# Mutating a minibinder against a Chloroflexota Thiaminase-2/PQQC domain-containing protein

A glutamate on one of the target's helices stands out in this site, held between a pair of binder arginines beside a hydrophobic patch. The target is a Thiaminase-2/PQQC domain-containing protein from Chloroflexota, possibly a single domain of it, and the binder is a 67-residue helical minibinder. All structures and outcomes here are predictions, and no binding was measured.

Target sequence: MVWFDQLLTPELRSLRERILHHPFWSGIETGTLARERLGLFALQDWLIVQDAYRLDGLAIARAAPNLELQEMLIDKLVAKKGGPELLLRFGAAVGVPRAAFAQVEPLAACLALLNFFYWIVETGTPLEWLAAVGASEEVFAQLCLRVYPALMRHYKLEASQVAFFSAHLAISEQLTPLERWLSERHFEPAERQRLTQVIRLSHQYEMQFYDAVLQAPLASA

Starting binder sequence: MSEEAEEDLEEIRELVEEFEENGSGADERSEYRKKIFRAARRLVERHDAEELIEVSGELSSLIYRVF

Here is the predicted structure of the unmutated complex.
Amino acid sequence: MVWFDQLLTPELRSLRERILHHPFWSGIETGTLARERLGLFALQDWLIVQDAYRLDGLAIARAAPNLELQEMLIDKLVAKKGGPELLLRFGAAVGVPRAAFAQVEPLAACLALLNFFYWIVETGTPLEWLAAVGASEEVFAQLCLRVYPALMRHYKLEASQVAFFSAHLAISEQLTPLERWLSERHFEPAERQRLTQVIRLSHQYEMQFYDAVLQAPLASA
Amino acid sequence: MSEEAEEDLEEIRELVEEFEENGSGADERSEYRKKIFRAARRLVERHDAEELIEVSGELSSLIYRVF
């Protein structure tokens, strides 16, 4: 259904299902995930979120001289505006003070996802960038929708404290013109092969991110 | 589940079915996507966590079909 759906092989669809059912996320949904894991998630996701505007700005610059695509990428950045503050608010709600975000010690697998995004935005095409982040954003929006009420019910959080998650429906809606524009494109065989490869890497790094957050030793008192 | 939450969810079910049946072109898919996400946001904004937990699995599945 989505613009890159024509790029998803059975193997990629299976990988997406594994992410959608990852124990980190299902643990939130059932309330069995330790609250400290939510704090660790916020800290590690900050590695990417704090750089989100920089990454989007690089993508906009790389789309030149395609003005139509640049305008779509600007709209994408605007749709995501405010996200860093929402993540910090979530972190505070689950016991991570704002000061802790100034000096996040990265987990290697979480930093690897950030490095992958920088690699693609610097070395890939604008379409490769959109495939890399779009694949993750669509899966993440679904995860957010599933865990949003569970965060409030099981972890006793207020709607304003978990707005980072609920905001993704509005972001997804605002990206409809970009999705439409992309869905009208034809991909040459070599381009399709490269885009499929980028999507696979994006999902593999995303899976490793969630594995690391679920499995990392928690700090001792 | 409240009757109001069930009505909101049913609206989304119907829109997703129409999207899958009538989404022959990019413009039509975009119009349905917009309607579906707006309806999903309305459901999420109007109902409390206990009601949303009851519907979030189906809502997520419906939204997945539109991505």
């Amino acid at each position: 259904m989505v613009w890159f759906d024509q790029l998803l092989t059975p193997e990629l669809r299976s990988l997406r299902e594994r992410i959608l059912h990852h124990p980190f996320w299902s643990g939130i949904e059932t309330g069995t995930l330790a609250r400290e894991r939510l704090g660790l998630f916020a800290l590690q996701d900050w590695l990417i979120v704090q750089d989100a505007y920089r990454l989007d700005g690089l993508a906009i610059a790389r789309a030149a001289p395609n003005l139509e695509l640049q305008e779509m990428l600007i709209d994408k950045l605007v749709a995501k505006k405010g996200g860093p503050e929402l993540l910090l608010r979530f972190g505070a709600a689950v016991g991570v003070p704002r000061a802790a975000f100034a000096q996040v010690e990265p987990l290697a697998a979480c930093l690897a996802l950030l490095n992958f995004f920088y690699w693609i935005v610097e070395t890939g095409t604008p379409l490769e960038w959109l495939a890399a982040v779009g694949a993750s954003e669509e899966v993440f929006a679904q995860l957010c929708l599933r865990v949003y009420p569970a965060l409030m019910r099981h972890y006793k959080l207020e709607a304003s404290q978990v707005a980072f998650f609920s905001a993704h429906l509005a972001i997804s809606e605002q990206l409809t013109p970009l999705e439409r524009w992309l869905s009208e494109r034809h991909f040459e065989p070599a381009e399709r092969q490269r885009l499929t490869q980028v999507i696979r890497l994006s999902h593999q790094y995303e899976m490793q991110f969630y594995d690391a957050v679920l499995q990392a030793p928690l700090a001792s008192a | 589940m409240s009757e109001e939450a069930e009505e909101d969810l049913e609206e989304i079910r119907e829109l997703v079915e129409e999207f899958e049946e009538n989404g022959s072109g990019a413009d039509e898919r975009s119009e349905y996507r917009k309607k579906i996400f707006r309806a999903a946001r309305r459901l999420v904004e109007r109902h409390d966590a206990e009601e949303l937990i009851e519907v979030s699995g189906e809502l997520s599945s419906l939204i997945y079909r539109v991505f």

That glutamate is E173. Binder helix 2 runs along the target from L169 to E184, while helix 3 covers Q142 to R153. All mutations are in the binder, and each mutant is compared with the reference, the best design so far.

## F19->T and L52->Y

F19->T with L52->Y is predicted to impair binding severely, leaving no reliable bound arrangement. In the reference, binder F19 in helix 1 only grazes target M1, while L52 in helix 3 rests against target Y148 and P149. Tyrosine may fit that spot poorly, or losing the phenylalanine may weaken the binder's fold.

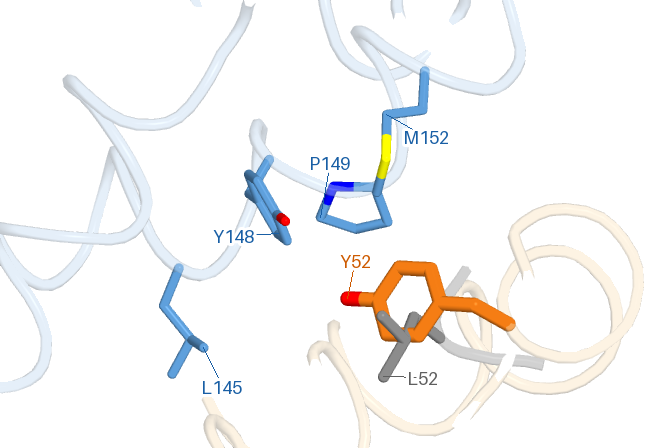
L52->Y near target L145, Y148, P149 and M152, with the old side chain gray, the new one orange and target residues blue. Throughout, dashed lines are the polar contacts of just the one model drawn; some don't hold up in repeat predictions, and the text doesn't count them.

## F19->P and R33->P

Predicted affinity decreases sharply with F19->P and R33->P, and the model cannot place the binder with confidence. Binder R33, in helix 2, normally hydrogen-bonds to target T176 and the S172 backbone. Proline cannot donate these bonds, and both prolines probably disrupt their helices.

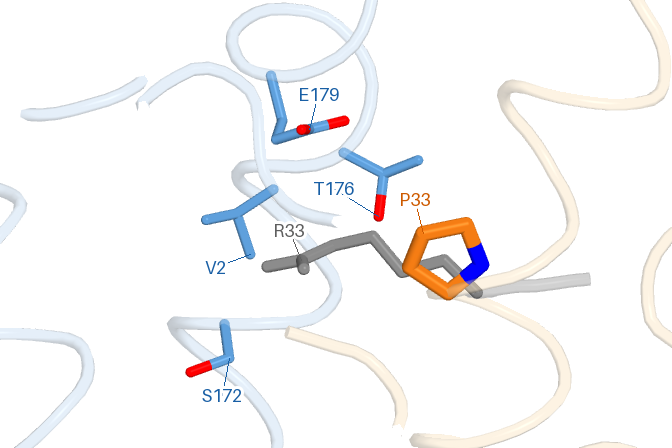
R33->P, overlaid on the reference pose, with target V2, S172, T176 and E179.

## D27->N and R29->V

The combination of D27->N and R29->V in helix 2 is computed to be unfavorable, with an uncertain pose. Binder D27 forms a salt bridge with target R180, though it also lies near the like-charged E184; R29 hardly reaches target M1. Neutral asparagine gives up the charge pairing, and valine suits helices poorly, so either could contribute.

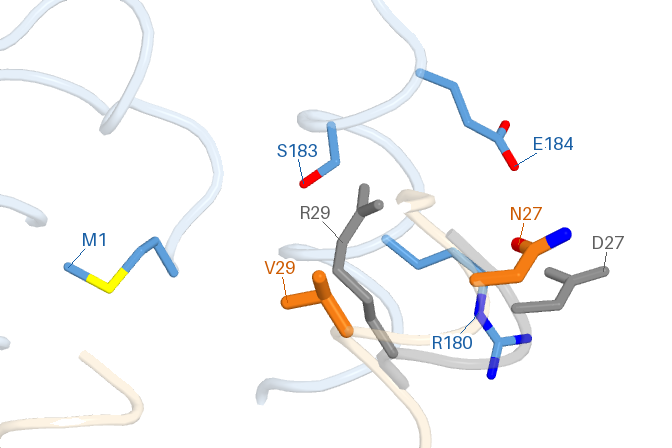
D27->N and R29->V with target M1, R180, S183 and E184.

## L52->W and V66->M

The mutant carrying L52->W and V66->M is predicted to bind far more weakly and finds no dependable pose. Binder V66, at the end of helix 3, makes only marginal contact with target M1. Suspicion therefore falls on tryptophan, which may be too bulky for the leucine's place against target Y148 and P149.

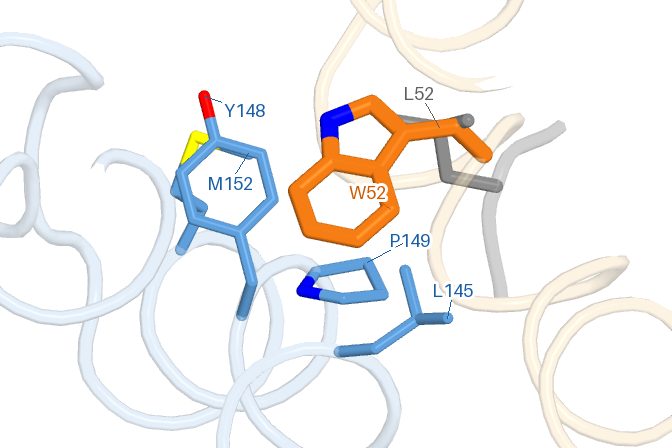
L52->W, overlaid on the reference pose, with target L145, Y148, P149 and M152.

## R38->H and R41->V

Together, R38->H and R41->V are computed to be highly unfavorable, and the binding mode becomes uncertain. Both helix 2 arginines form salt bridges with target E173, and R41 also lies across target L169 and A170. The shorter replacements, valine and a mostly neutral histidine, probably leave the glutamate without a charged partner.

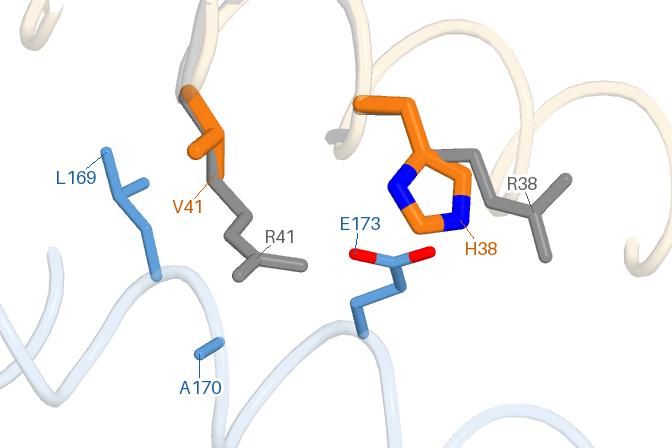
R41->V and R38->H, overlaid on the reference pose, with target L169, A170 and E173.

## R38->W and I63->F

With R38->W and I63->F, predicted affinity drops steeply and no convincing complex forms. Tryptophan cannot replace the salt bridge to target E173. In helix 3, a phenylalanine ring may also crowd target L145, which binder I63 contacts in the reference.

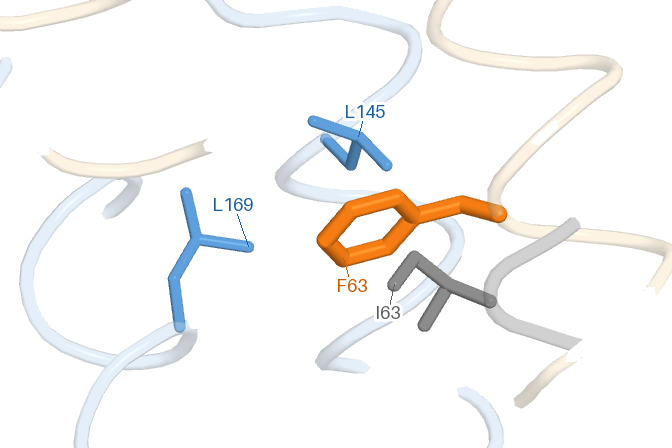
I63->F beside target L145 and L169.

## Y64->N and R65->T

Y64->N plus R65->T, late in helix 3, is predicted to impair binding, and the pose is unresolved. Binder Y64 leans on target L20 and Q142, whereas R65 only brushes target M1. Both replacements are shorter and less helix-friendly, but the contacts do not establish a cause.

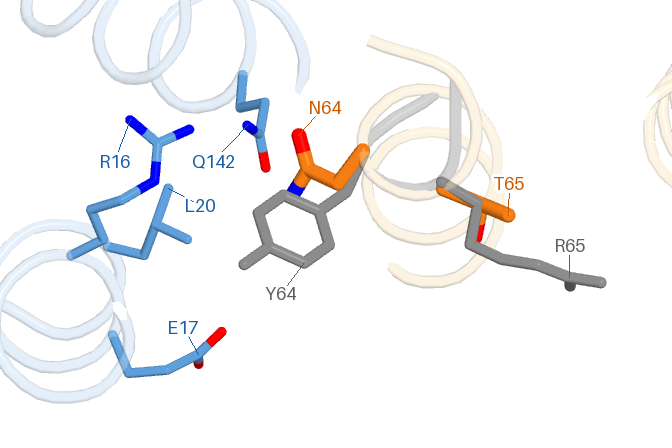
Y64->N and R65->T, overlaid on the reference pose, with target R16, E17, L20 and Q142.

## A26->D, R33->Q and I53->Y

The mutant with A26->D, R33->Q and I53->Y is predicted to bind much more weakly, without a trustworthy pose. Binder A26 in helix 2 touches target E184, which would likely repel an aspartate. Glutamine removes the positive charge near target E179, and tyrosine in helix 3 may be too rigid for the space I53 fills against target P149, A150 and R153.

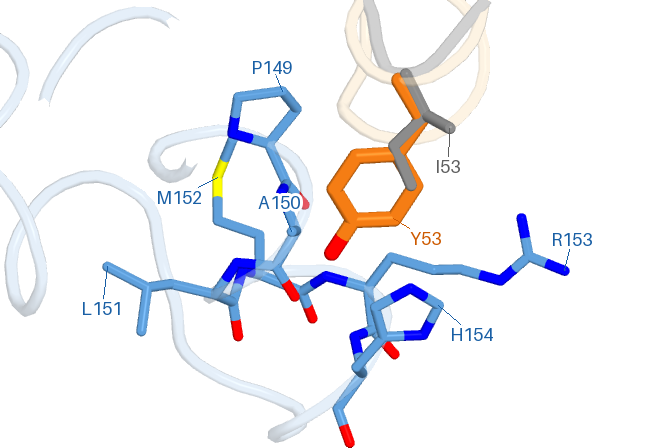
I53->Y, overlaid on the reference pose, with target P149 through H154.

## K34->R, F37->L and Y64->S

Predicted affinity increases with K34->R, F37->L and Y64->S. In helix 2, binder R34 settles against target E173, which the lysine scarcely reached. L37 keeps the phenylalanine's contacts with target S172 and E173 but not L169.

S64 gives up target L20 and only skims Q142, while binder E50 and F67 lose contact with target R153 and V2, respectively. A closer fit around E173 may outweigh these losses, though no mutation is tested alone. This mutant becomes the reference.

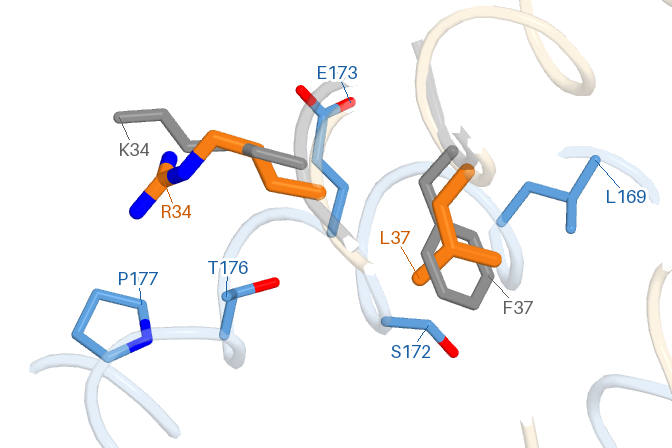
F37->L and K34->R with target L169, S172, E173, T176 and P177.

## R41->L and A49->L

R41->L with A49->L is computed to be strongly unfavorable, and the binder's placement is unreliable. As with the earlier valine, a hydrophobic residue at position 41 forfeits the salt bridge to target E173. Binder A49 in helix 3 already touches target M152, so leucine may lack room there.

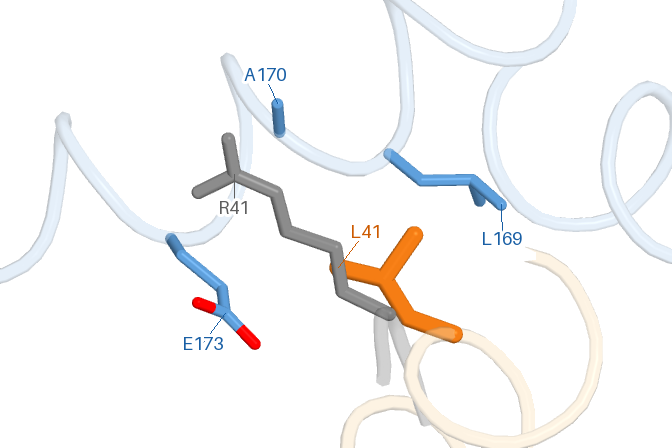
R41->L near target L169, A170 and E173.

## V44->L and F67->M

Introducing V44->L and F67->M is predicted to improve binding. In helix 2, binder L44 keeps the valine's contacts with target Y148 and L169 and extends to L145, plausibly filling this hydrophobic patch better. At the C-terminus, M67 retains target A141 but releases E138 and Q142. Binder I53 gains contact with target A150, and S60 hydrogen-bonds to the target Q142 backbone. Both mutations are carried forward.

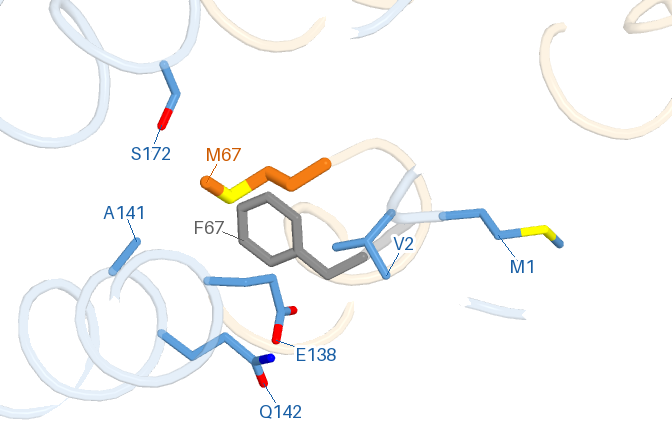
F67->M with target M1, V2, E138, A141, Q142 and S172.

## D27->K and L52->Y

Predicted affinity decreases greatly with D27->K and L52->Y. Binder K27 now faces target R180 with a like charge in place of a salt bridge. Nearby, binder A26 loses contact with R180, and R33 loses its hydrogen bonds. Y52 still touches target Y148 and P149, so repulsion is the more visible explanation, although the tyrosine also appeared in an earlier unfavorable mutant.

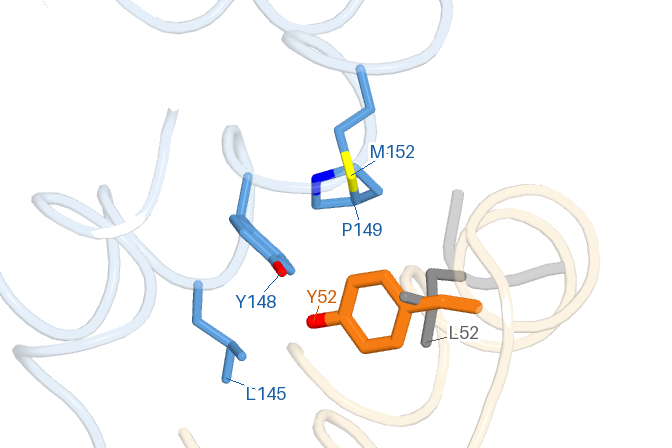
L52->Y with target L145, Y148, P149 and M152.

## I53->V and S64->V

The I53->V and S64->V mutant is predicted to bind more weakly. The shorter binder V53 keeps target P149 and R153 but misses A150, while V64 touches target Q142 as the serine does in the reference. Binder A49 gains target R153, but A26 leaves target E184 and S60 loses its hydrogen bond. Valine may underfill the space at position 53.

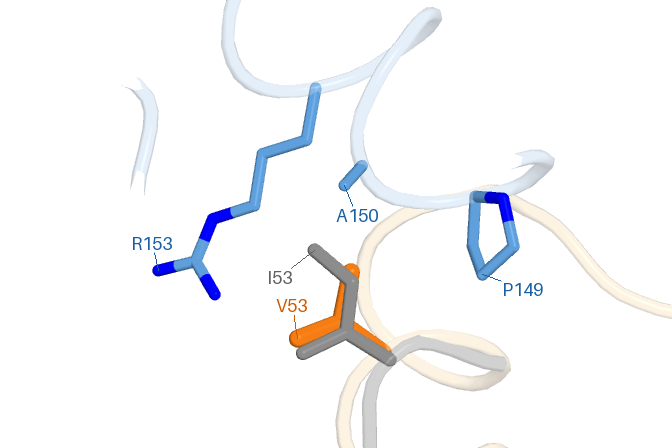
I53->V beside target P149, A150 and R153.

## R33->E, L44->M and S56->K

The set R33->E, L44->M and S56->K is predicted to impair binding greatly, with no well-defined complex. Glutamate brings a negative charge toward target E179, and methionine alters the fit against target L145, Y148 and L169. In helix 3, a long lysine may not fit where the small S56 meets target P149.

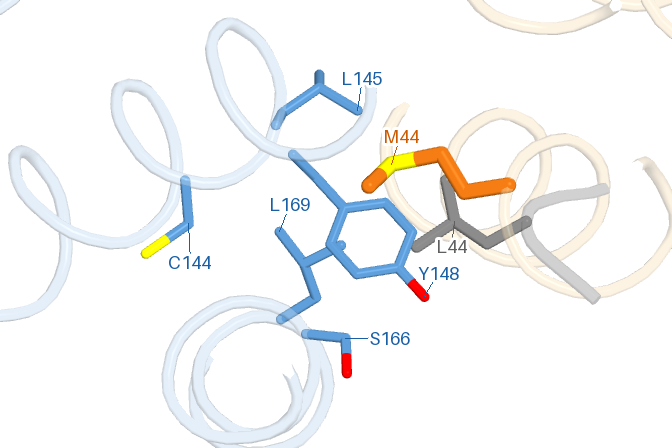
L44->M with target C144, L145, Y148, S166 and L169.

## I53->M and S56->N

Pairing I53->M with S56->N is computed to be favorable. Binder M53 keeps target P149, A150 and R153 and reaches on to H154. N56 stays against target P149 and adds hydrogen bonds to the backbone of L145 and R146, which its amide can reach better than a serine hydroxyl.

Binder A49 also gains target R153. Together these gains appear to outweigh the contacts that binder S60 and S64 lose with target Q142, and R65 with target M1. This mutant is the new reference.

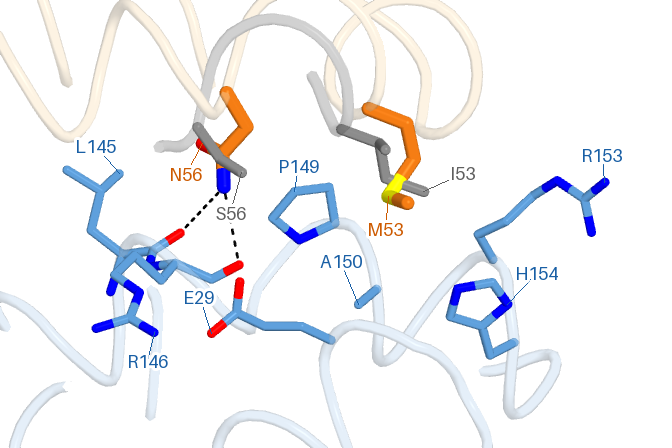
I53->M and S56->N with target E29, L145, R146, P149, A150, R153 and H154.

## L37->F, L44->A and E50->Q

L37->F, L44->A and E50->Q together cause a large decrease in predicted affinity and leave the pose in doubt. Phenylalanine at 37, beside target S172 and E173, was tolerated in the starting design, and binder E50 has no steady target partner. The likeliest cause is alanine leaving a gap against target L145, Y148 and L169.

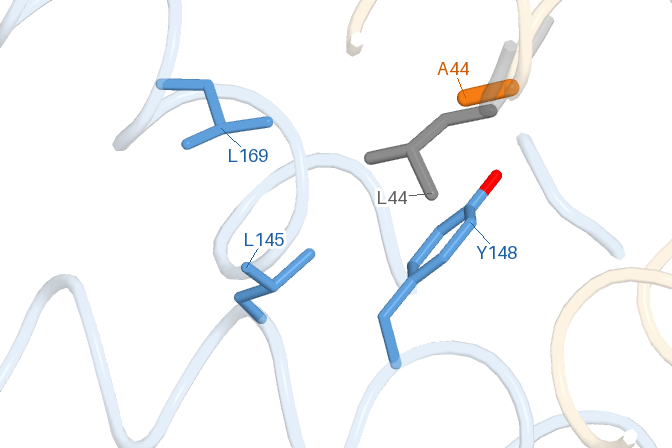
L44->A, overlaid on the reference pose, with target L145, Y148 and L169.

## S30->T and M67->W

S30->T with M67->W is predicted to impair binding. In helix 2, binder T30 adds target T176 to its R180 contact. W67 hydrogen-bonds to target E138 and spreads over A141, Q142 and L169, abandoning the contacts M67 makes in this reference with V2 and S172. Binder R33 loses its hydrogen bonds, and N56 loses its bond to target L145. The added bulk may shift the binder, offsetting the local gains.

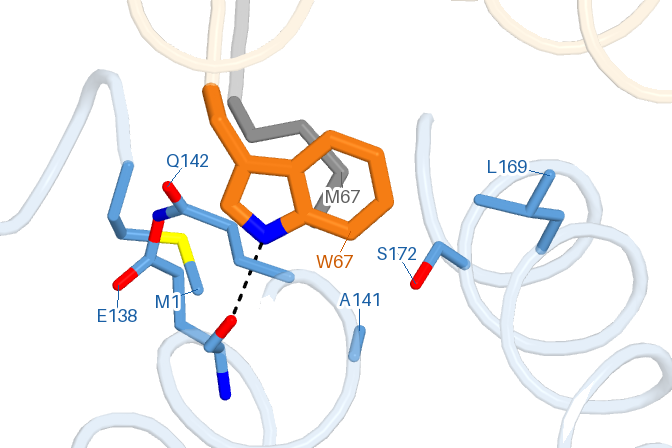
M67->W with target M1, E138, A141, Q142, L169 and S172.

## A5->L and R33->K

With A5->L and R33->K, predicted affinity is essentially unchanged. Binder position 5 in helix 1 stays clear of the target. K33 trades the arginine's hydrogen bonds for a salt bridge with target E179, while still touching T176. Binder S30 gains a hydrogen bond to the T176 backbone, and N56 loses its bond to target L145. The exchanges seem to balance, and the reference is retained.

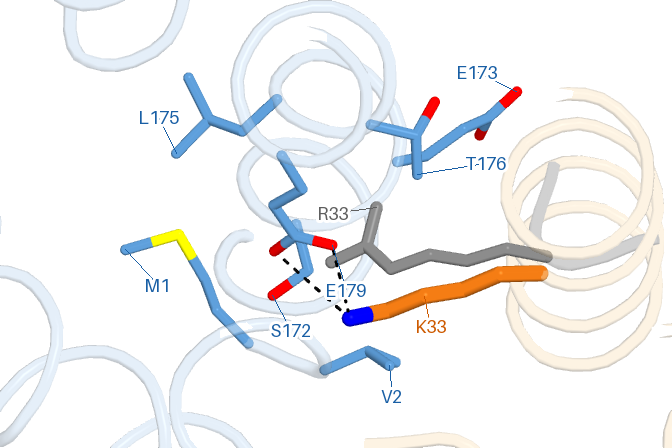
R33->K with target M1, V2, S172, E173, L175, T176 and E179.

## The final design

The best design overall is the reference established by I53->M and S56->N, which also carries K34->R, F37->L, V44->L, Y64->S and F67->M. It is predicted to bind far more tightly than the starting design, through a confidently modelled interface.

Final binder sequence: MSEEAEEDLEEIRELVEEFEENGSGADERSEYRRKILRAARRLLERHDAEELMEVNGELSSLISRVM

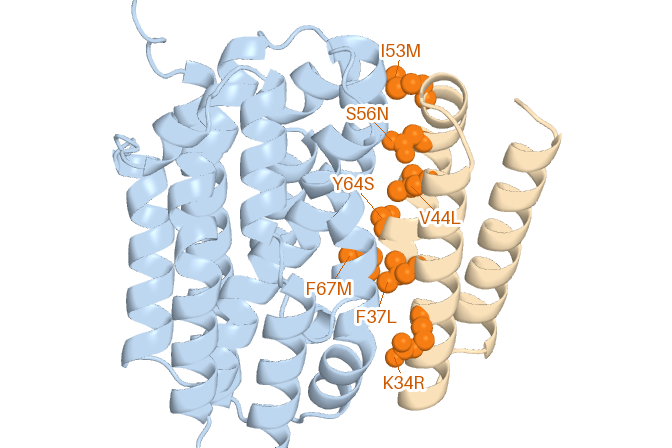
The final complex, with the target pale blue, the binder pale orange and side chains that differ from the start as orange spheres.

## What the predictions favor at this site

Mutations were always tested in groups, so preferences at single positions are inferences. On binder helix 2, the predictions favor arginines at 34, 38 and 41 around target E173, with leucine at 37 alongside. They also favor aspartate at 27 opposite target R180, arginine or lysine at 33 near T176 and E179, and leucine at 44 to fill the patch of L145, Y148 and L169.

On helix 3, they favor leucine at 52 against target Y148 and P149, flexible methionine at 53 reaching H154, and asparagine at 56 bonding to the target backbone. Alanine at 49 and isoleucine at 63 complete the packing against target M152 and L145.

The predictions disfavor prolines within helices, like charges facing target E179, R180 or E184, and loss of the arginines at binder positions 38 and 41. They also argue against shrinking 44 or 53, enlarging 49 or 52, and placing bulky rings at 53, 63 or 67.